# Side-chain substitutions in an antibody Fv against a Halobiforma DUF7344 protein

The target, a DUF7344 domain-containing protein from Halobiforma (possibly just one domain of it): MAPALDGHDDRDDSQDRGSNGADGSTLPVDAVFDVLASSRRRAVIGHFLERSSADEVPIDDLVDAVARADESNRDAVEIDLRHHHLPALADYGIVALEWTNDRVRYRESPAVERCLEVAADSRLEST

The starting antibody Fv: VH: EVQLQQSGAEVVRSGASVKLSCTASGFTITDALTHWVKQRPEKGLEWIGWITGRGNTYYVPKFQGKATMTADTSSNTAYLQLSSLTSEDTAVYYCNAIEHDPGALTEYWGQGTLVTVSA VL: DIVMTQSQKFMSTSVGDRVSITCKASQNVGLRVAWYQQKPGQSPKLMIYSANLRYTGVPDRFTGSGSGTDFTLTISNMQSEDLADYFCQQRGSSPSTFGAGTKLELK

Folding the sequences together gives this model.
Amino acid sequence: MAPALDGHDDRDDSQDRGSNGADGSTLPVDAVFDVLASSRRRAVIGHFLERSSADEVPIDDLVDAVARADESNRDAVEIDLRHHHLPALADYGIVALEWTNDRVRYRESPAVERCLEVAADSRLEST
Amino acid sequence: EVQLQQSGAEVVRSGASVKLSCTASGFTITDALTHWVKQRPEKGLEWIGWITGRGNTYYVPKFQGKATMTADTSSNTAYLQLSSLTSEDTAVYYCNAIEHDPGALTEYWGQGTLVTVSA
Amino acid sequence: DIVMTQSQKFMSTSVGDRVSITCKASQNVGLRVAWYQQKPGQSPKLMIYSANLRYTGVPDRFTGSGSGTDFTLTISNMQSEDLADYFCQQRGSSPSTFGAGTKLELK
Repeated sequence: MAPALDGHDDRDDSQDRGSNGADGSTLPVDAVFDVLASSRRRAVIGHFLERSSADEVPIDDLVDAVARADESNRDAVEIDLRHHHLPALADYGIVALEWTNDRVRYRESPAVERCLEVAADSRLEST
Repeated sequence: EVQLQQSGAEVVRSGASVKLSCTASGFTITDALTHWVKQRPEKGLEWIGWITGRGNTYYVPKFQGKATMTADTSSNTAYLQLSSLTSEDTAVYYCNAIEHDPGALTEYWGQGTLVTVSA
Repeated sequence: DIVMTQSQKFMSTSVGDRVSITCKASQNVGLRVAWYQQKPGQSPKLMIYSANLRYTGVPDRFTGSGSGTDFTLTISNMQSEDLADYFCQQRGSSPSTFGAGTKLELK
């Protein structure tokens, strides 16, 4: 509910988006592949998965992690993450963006996580 | 009522500057990523840049030096200043605020402000 | 900058028709395309984002499709209130850019 219709249910109608138990979190295959098509989006998700206890981090931590991972200019990475990659992940419910404090909270993305686990296992097997 | 209210139309001389305002009601502007968009009938929509609640900015290169974006948390208002005005700056300017919640996108648009640059 | 091309500037249509508006990106933008509706004197209204996600409150007769470079907005069972300008926007690369628009006119 983009314009909040309050009293009523918000995101739910707001209040209770899971009240029926419907699984709206399953991503279409094309969305999974769109998410995974970017090494920077993969690095963002990987950062959260490395820290099982840390589900919310400053955007700067993600910028640093991504810039380190692909050995690229930090300023260019920051623009890309803020304008392109983080919004893309938020559109699919993988992250929540809190612009007030420049923080990102990870939600779950089971299909994407399974694909990343397979990729990690393949690298281990090739060792 | 949730809305973005923009300041009124401006008629300004070439070479001058103008500062437009965009005030949020029904939500806190710093919870959103605020964009500014320029619209000319023959040129369509052009994205100027964005500003976060903490004041971080990005400007499209052609607008760097032309546009300056700021935000005032206490008045819940975002601002766009345009400098060194020319006839190319005559346009409607929109503010647009986007909130990204998980699996949901909320997008607010101001009503637009017409800026007319006179010789 | 990524150029978004809407090859048809105008489209004539009738109430009840199925209308398809196309948009082509000069580079691959994945699914990062939005569609906006704009009526005279009004601000743009978001209809579709992420290529095929319908914005809240948008009737289900509006459907977005495509990926990569070719995108389509389809209006099934066109209604008189759907007569407007429609713009695509890519959000896949900075700066975000818009198509020039397609105006639906009543036949």

In the starting model, the light chain faced a helical, acidic patch of the target that included Asp34, Asp91 and Tyr92. The heavy chain covered the target's helix around His83 and the strands and turn from Ala96 to Asp102. Residues are numbered sequentially along each chain, without an antibody numbering scheme.

All structures and binding effects here were computed, and none was measured. Each design was compared with the reference, meaning the best design up to that point.

## The light chain at the acidic patch

The first design made light-chain L31I in CDR-L1. Leu31 had packed against target Asp30 and Asp34, with a backbone hydrogen bond to the latter. Predicted binding fell sharply, and the substitution was dropped. The variant could not be placed on the target with confidence, so the cause is uncertain. Isoleucine branches right next to the backbone, which may have disturbed the loop shape needed to reach Asp34.

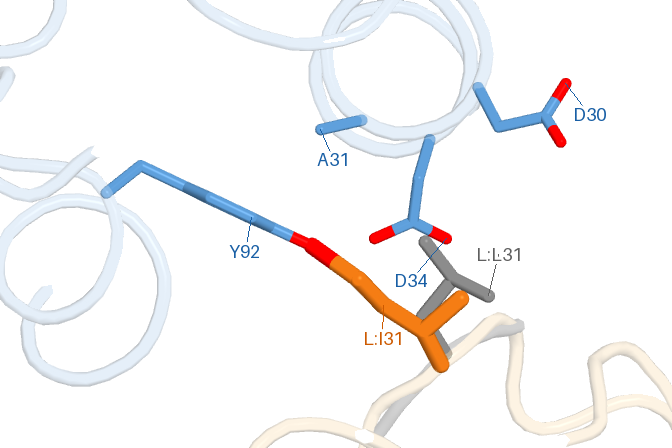
Light-chain L31I near target Asp30, Ala31, Asp34 and Tyr92, with the old side chain in gray, the new one in orange and the target's residues in blue. The close-ups each come from a single predicted structure, whose polar contacts are dashed; some don't hold up in repeat predictions, and the text doesn't count them.

Light-chain Y49D replaced a framework tyrosine that rested against target Asp91. The computed result was a severe impairment, and Tyr49 stayed. Here too, no reliable binding mode emerged. Removing the ring and putting one carboxylate beside another probably exchanged useful packing for repulsion.

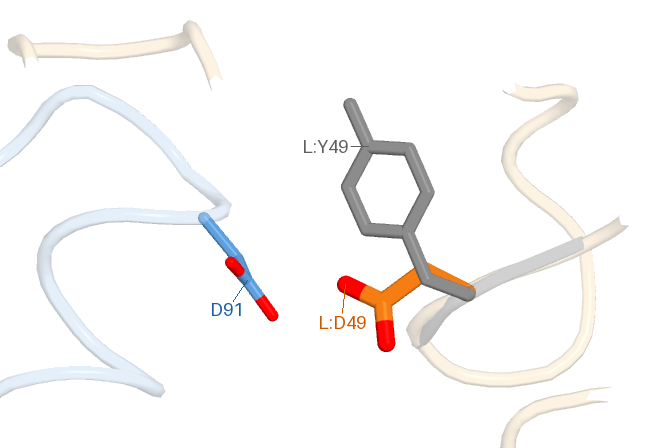
Light-chain Y49D beside target Asp91, with the variant laid onto the earlier design's pose.

## The heavy-chain loops along the strands and turn

Heavy-chain P102G changed a CDR-H3 proline that packed against target Ala96 and Arg107. The model indicated improved binding, and this design became the reference. Gly102 only grazed target Ala96, Arg105 and Arg107, so its own contacts did not explain the gain. Proline restricts the backbone, and glycine may have let the loop settle more comfortably.

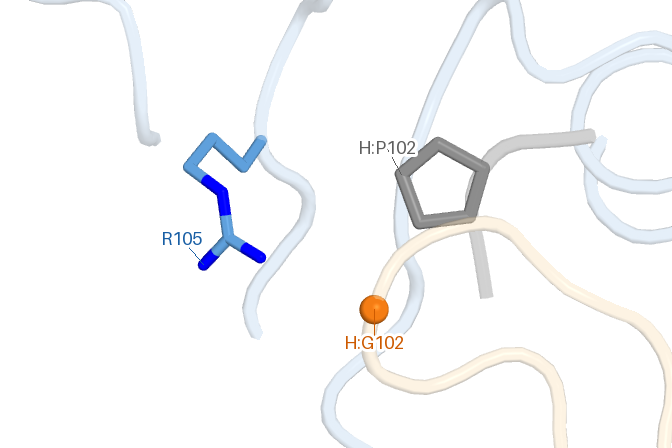
Heavy-chain P102G near target Arg105, with the old binder laid onto the new pose.

In the same loop, heavy-chain His100 lay against target Pro87, Ala90 and Leu97 and hydrogen-bonded to Asp91. With H100Y, the binder was predicted to hold the target about as firmly, and histidine was retained. Tyrosine kept the packing on all three nonpolar residues but lost the hydrogen bond. A flat ring on that patch may have mattered more than the polar contact.

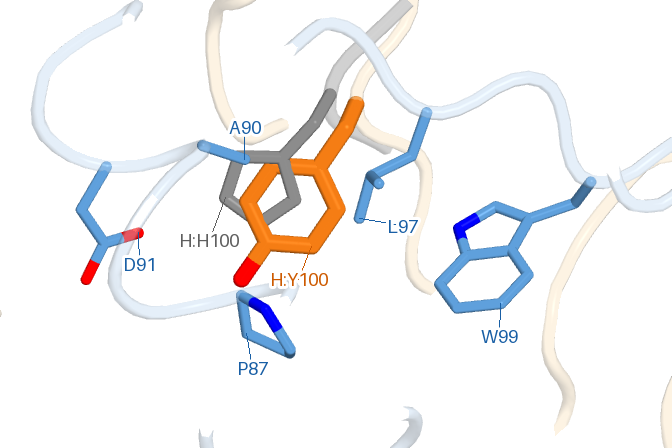
Heavy-chain H100Y among target Pro87, Ala90, Asp91, Leu97 and Trp99.

Heavy-chain T30Y altered a CDR-H1 threonine that, in this reference, only brushed target Trp99 and Thr100. Binding after the substitution was predicted to be weaker, so it was set aside. Tyr30 made a backbone hydrogen bond to target Thr100, but the ring found no packing partner. The extra bulk was perhaps awkward so close to the turn.

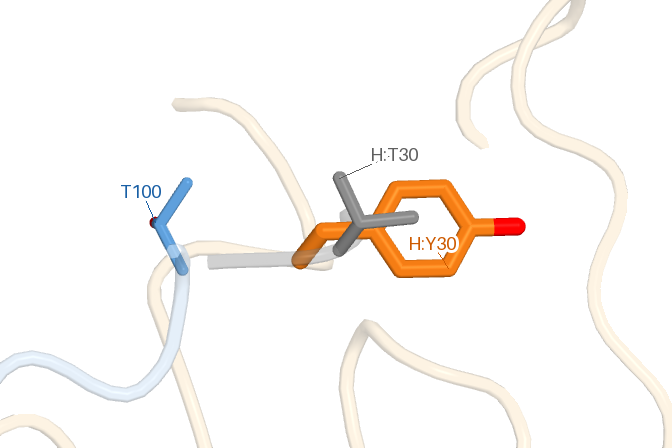
Heavy-chain T30Y beside target Thr100.

## The light chain along the helices

Light-chain R32Q replaced a CDR-L1 arginine that packed on target Ala88 and formed a salt bridge with Asp91. The predicted effect was a large loss of binding, and the reference stood. Gln32 hydrogen-bonded to target Asp34 instead, the binder shifted, and heavy-chain Trp47 lost its packing on target His83. That distant loss suggested that the arginine helped position the whole Fv, which a shorter, neutral side chain could not do.

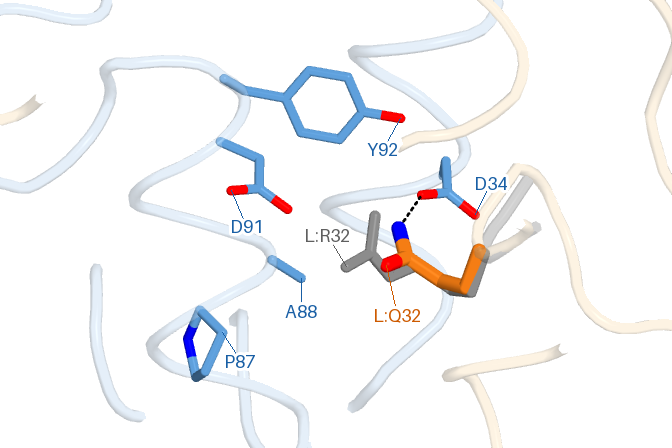
Light-chain R32Q with target Asp34, Pro87, Ala88, Asp91 and Tyr92.

Light-chain S96F, in CDR-L3, changed a serine in faint contact with target His83. The calculation gave impaired binding, and serine was kept. Phe96 did pack against that histidine, so the added contact was not enough. Heavy-chain Trp47 and Trp50 had met the same residue from the start, and another ring may have crowded the spot.

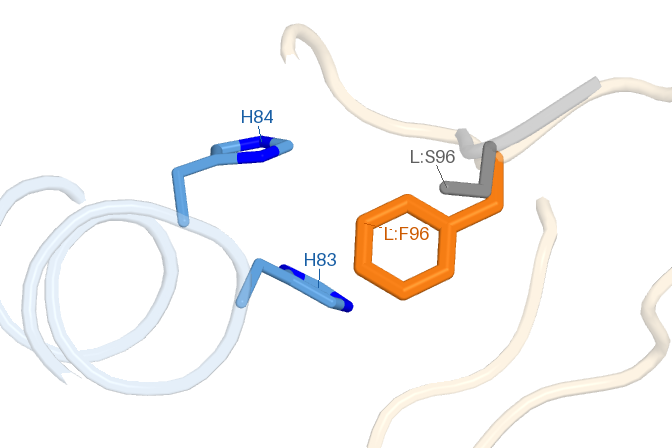
Light-chain S96F near target His83 and His84, with the old binder laid onto the new pose.

## CDR-H1 at the turn

Heavy-chain Asp31 hydrogen-bonded to target Thr100. With D31S, the binder was expected to hold the target more firmly, and this became the reference, carrying heavy-chain P102G along. Ser31 made only glancing contact with target Trp99 and Thr100, so no new bond accounted for the result. The target is rich in acidic residues, including Glu98 and Asp102 in this stretch, and shedding a negative charge may have been worth more than the hydrogen bond.

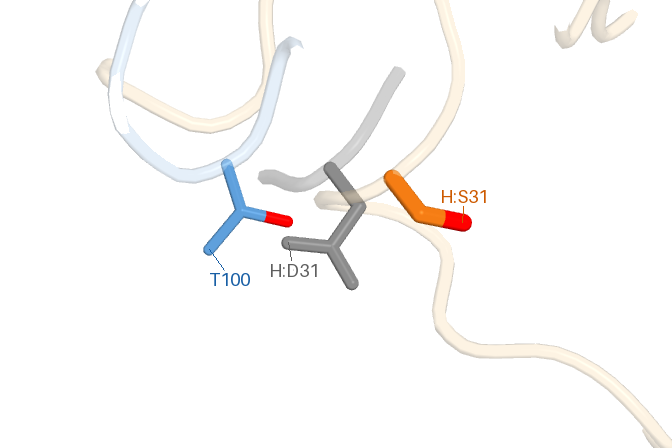
Heavy-chain D31S beside target Thr100.

## CDR-L1 and CDR-L2

Light-chain R32L returned to the arginine that packed on target Ala88 and paired with Asp91. Predicted binding dropped steeply, and the design was discarded. Leu32 preserved the Ala88 packing, and neighbouring light-chain Leu31 gained a contact with target Ala31, but the salt bridge was gone. Since neither glutamine nor leucine could stand in, the likely requirement was a positive charge able to reach Asp91.

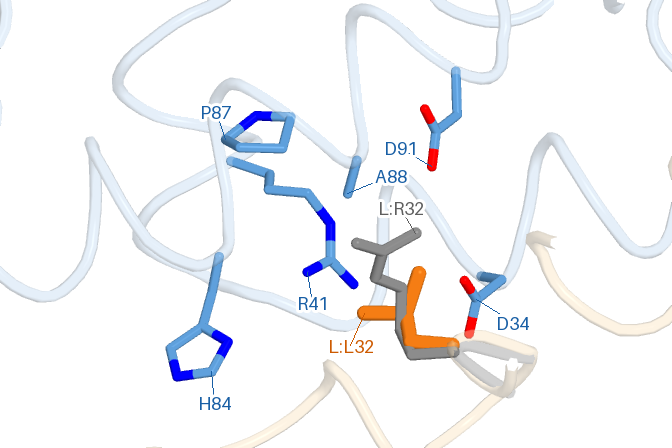
Light-chain R32L with target Asp34, His84, Pro87, Ala88 and Asp91.

Light-chain R54K changed a CDR-L2 arginine that just skimmed target Arg17 and Gly18. In the model this was roughly a wash, and it was not carried forward. Lys54 had no persistent target contact, consistent with a peripheral position where either basic residue would do. Heavy-chain Thr30 also lost a backbone hydrogen bond to target Thr100, at no evident cost.

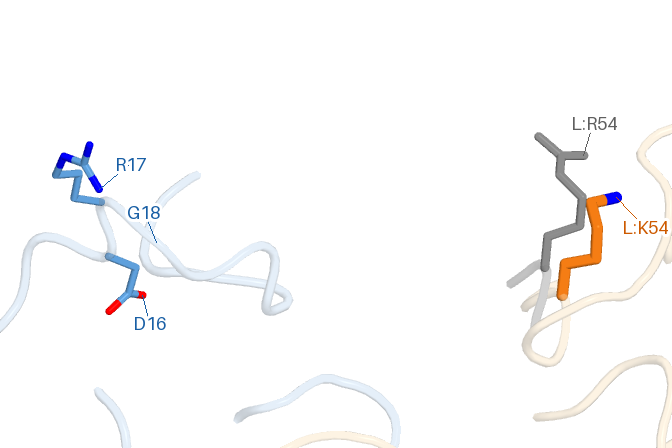
Light-chain R54K near target Asp16, Arg17 and Gly18.

## Both sides of the interface

Heavy-chain T30S trimmed a threonine that by now packed on target Thr100 and hydrogen-bonded to it through both backbone and side chain. The computed binding was essentially unaltered, so threonine remained. Ser30 kept the bonds involving the backbone while losing the packing and the other hydrogen bond. Taken with the tyrosine result, this suggested that a small residue allowing close backbone approach was sufficient.

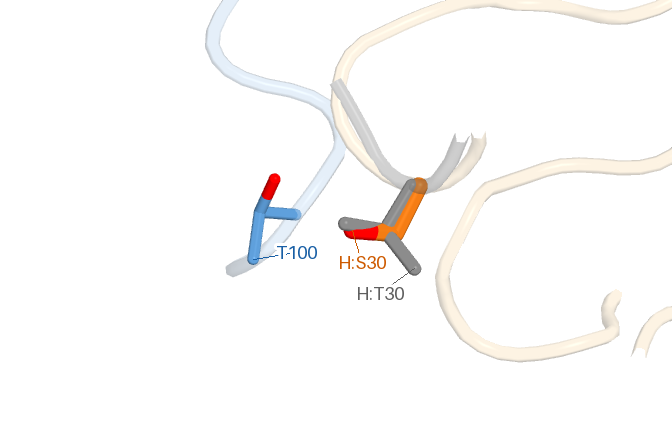
Heavy-chain T30S beside target Thr100, with the old binder laid onto the new pose.

Light-chain Ser50, in CDR-L2, hydrogen-bonded to target Asp91 and packed against Tyr92. With S50M, the binder held the target less firmly in the prediction, and the reference was unchanged. Met50 packed on target Ala88, Asp91 and Tyr92 but could not supply the hydrogen bond. Covering a carboxylate with a nonpolar side chain while removing one of its partners was probably a poor trade.

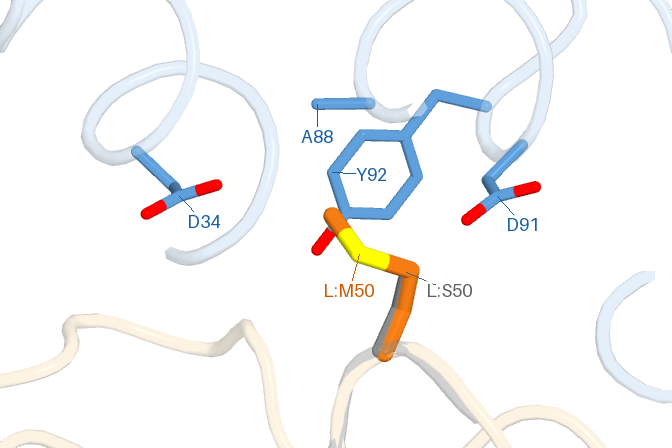
Light-chain S50M among target Asp34, Ala88, Asp91 and Tyr92.

## CDR-L3 and CDR-L1

Light-chain P95L replaced a CDR-L3 proline that had no lasting contact with the target. Modelled binding improved, and this design became the reference. Leu95 made no lasting contact either, but its light-chain neighbours did: Ser94 gained a hydrogen bond to target Asp80, and Ser96 now packed on target His83. Meanwhile, heavy-chain Leu33 lost its packing on target Trp99, and light-chain Arg91 lost a backbone hydrogen bond to target His84. The benefit was probably indirect, with removal of the proline letting the loop rearrange against the helix.

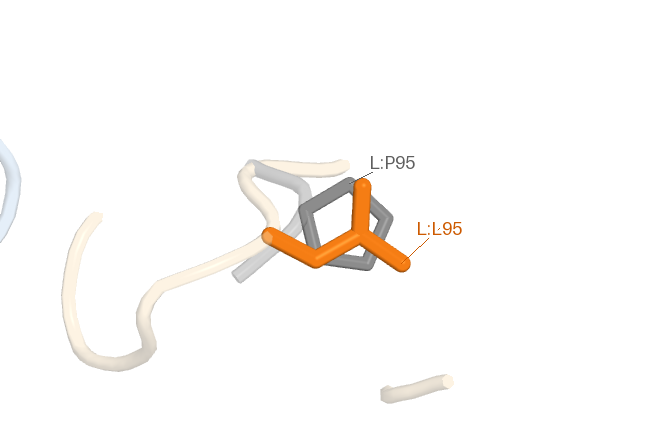
Light-chain P95L, with no target residue close enough to be drawn.

Light-chain L31H revisited the leucine that packed on target Asp34 and made a backbone hydrogen bond to it. The predicted effect was about neutral, and leucine stayed. His31 kept both interactions, packed on target Asp30 and hydrogen-bonded to Tyr92, while heavy-chain Gly102 gained a backbone hydrogen bond to target Arg107. These additions brought no clear benefit. Histidine, like leucine, is unbranched at its first side-chain carbon, which fits the idea that isoleucine's shape had been the problem.

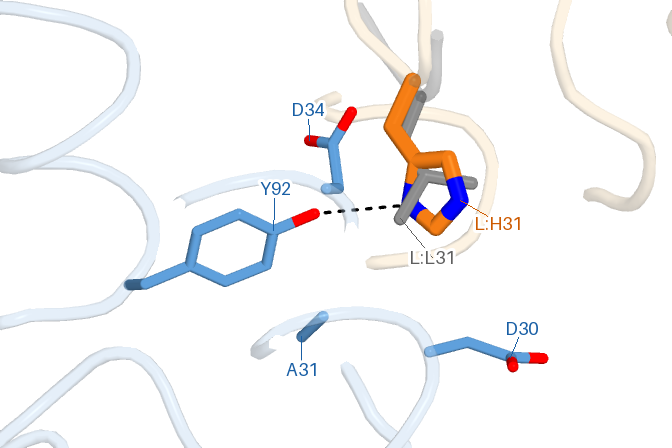
Light-chain L31H with target Asp30, Ala31, Asp34 and Tyr92.

## The whole interface

The best design combined heavy-chain P102G and D31S with light-chain P95L. It was predicted to bind far better than the starting Fv, with a confidently modelled interface.

Its sequence: VH: EVQLQQSGAEVVRSGASVKLSCTASGFTITSALTHWVKQRPEKGLEWIGWITGRGNTYYVPKFQGKATMTADTSSNTAYLQLSSLTSEDTAVYYCNAIEHDGGALTEYWGQGTLVTVSA VL: DIVMTQSQKFMSTSVGDRVSITCKASQNVGLRVAWYQQKPGQSPKLMIYSANLRYTGVPDRFTGSGSGTDFTLTISNMQSEDLADYFCQQRGSSLSTFGAGTKLELK

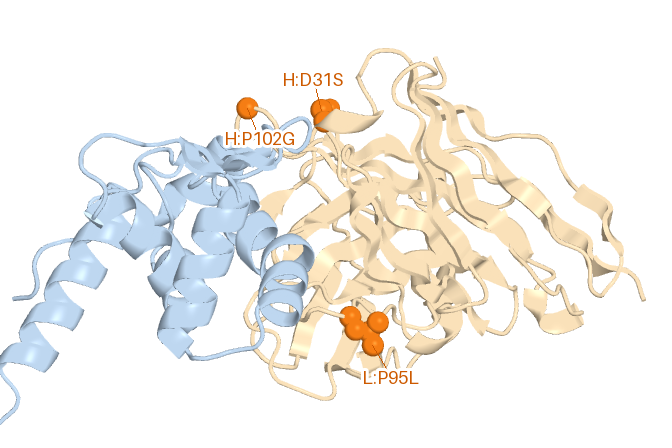
The final complex, with the target in pale blue, the binder in pale orange and the side chains that differ from the start as orange spheres.

## What this target wants from a binder

Above all, the predictions favor careful handling of target Asp91. On the light chain, that means arginine at 32 for the salt bridge, tyrosine at 49 for packing and a small hydrogen-bond donor at 50. Light-chain 31 should preserve its backbone bond to target Asp34, as leucine and histidine both did.

On the heavy chain, the models favor a ring at 100 against target Pro87, Ala90 and Leu97, and small, neutral residues at 30 and 31 beside target Thr100. Heavy-chain Trp47, Trp50 and Tyr58 covered the target's Ile79 to His83 stretch, and heavy-chain Arg54 paired with target Asp102, although none of these was varied. Glycine at heavy-chain 102 and leucine at light-chain 95 were preferred to proline, probably through loop shape.

The predictions argue against a neutral residue at light-chain 32, an acid at light-chain 49, isoleucine at light-chain 31, and bulk at heavy-chain 30 or light-chain 50 and 96. Extra contacts alone were a poor guide to predicted binding, which seemed to depend more on compatible charges and well-seated loops.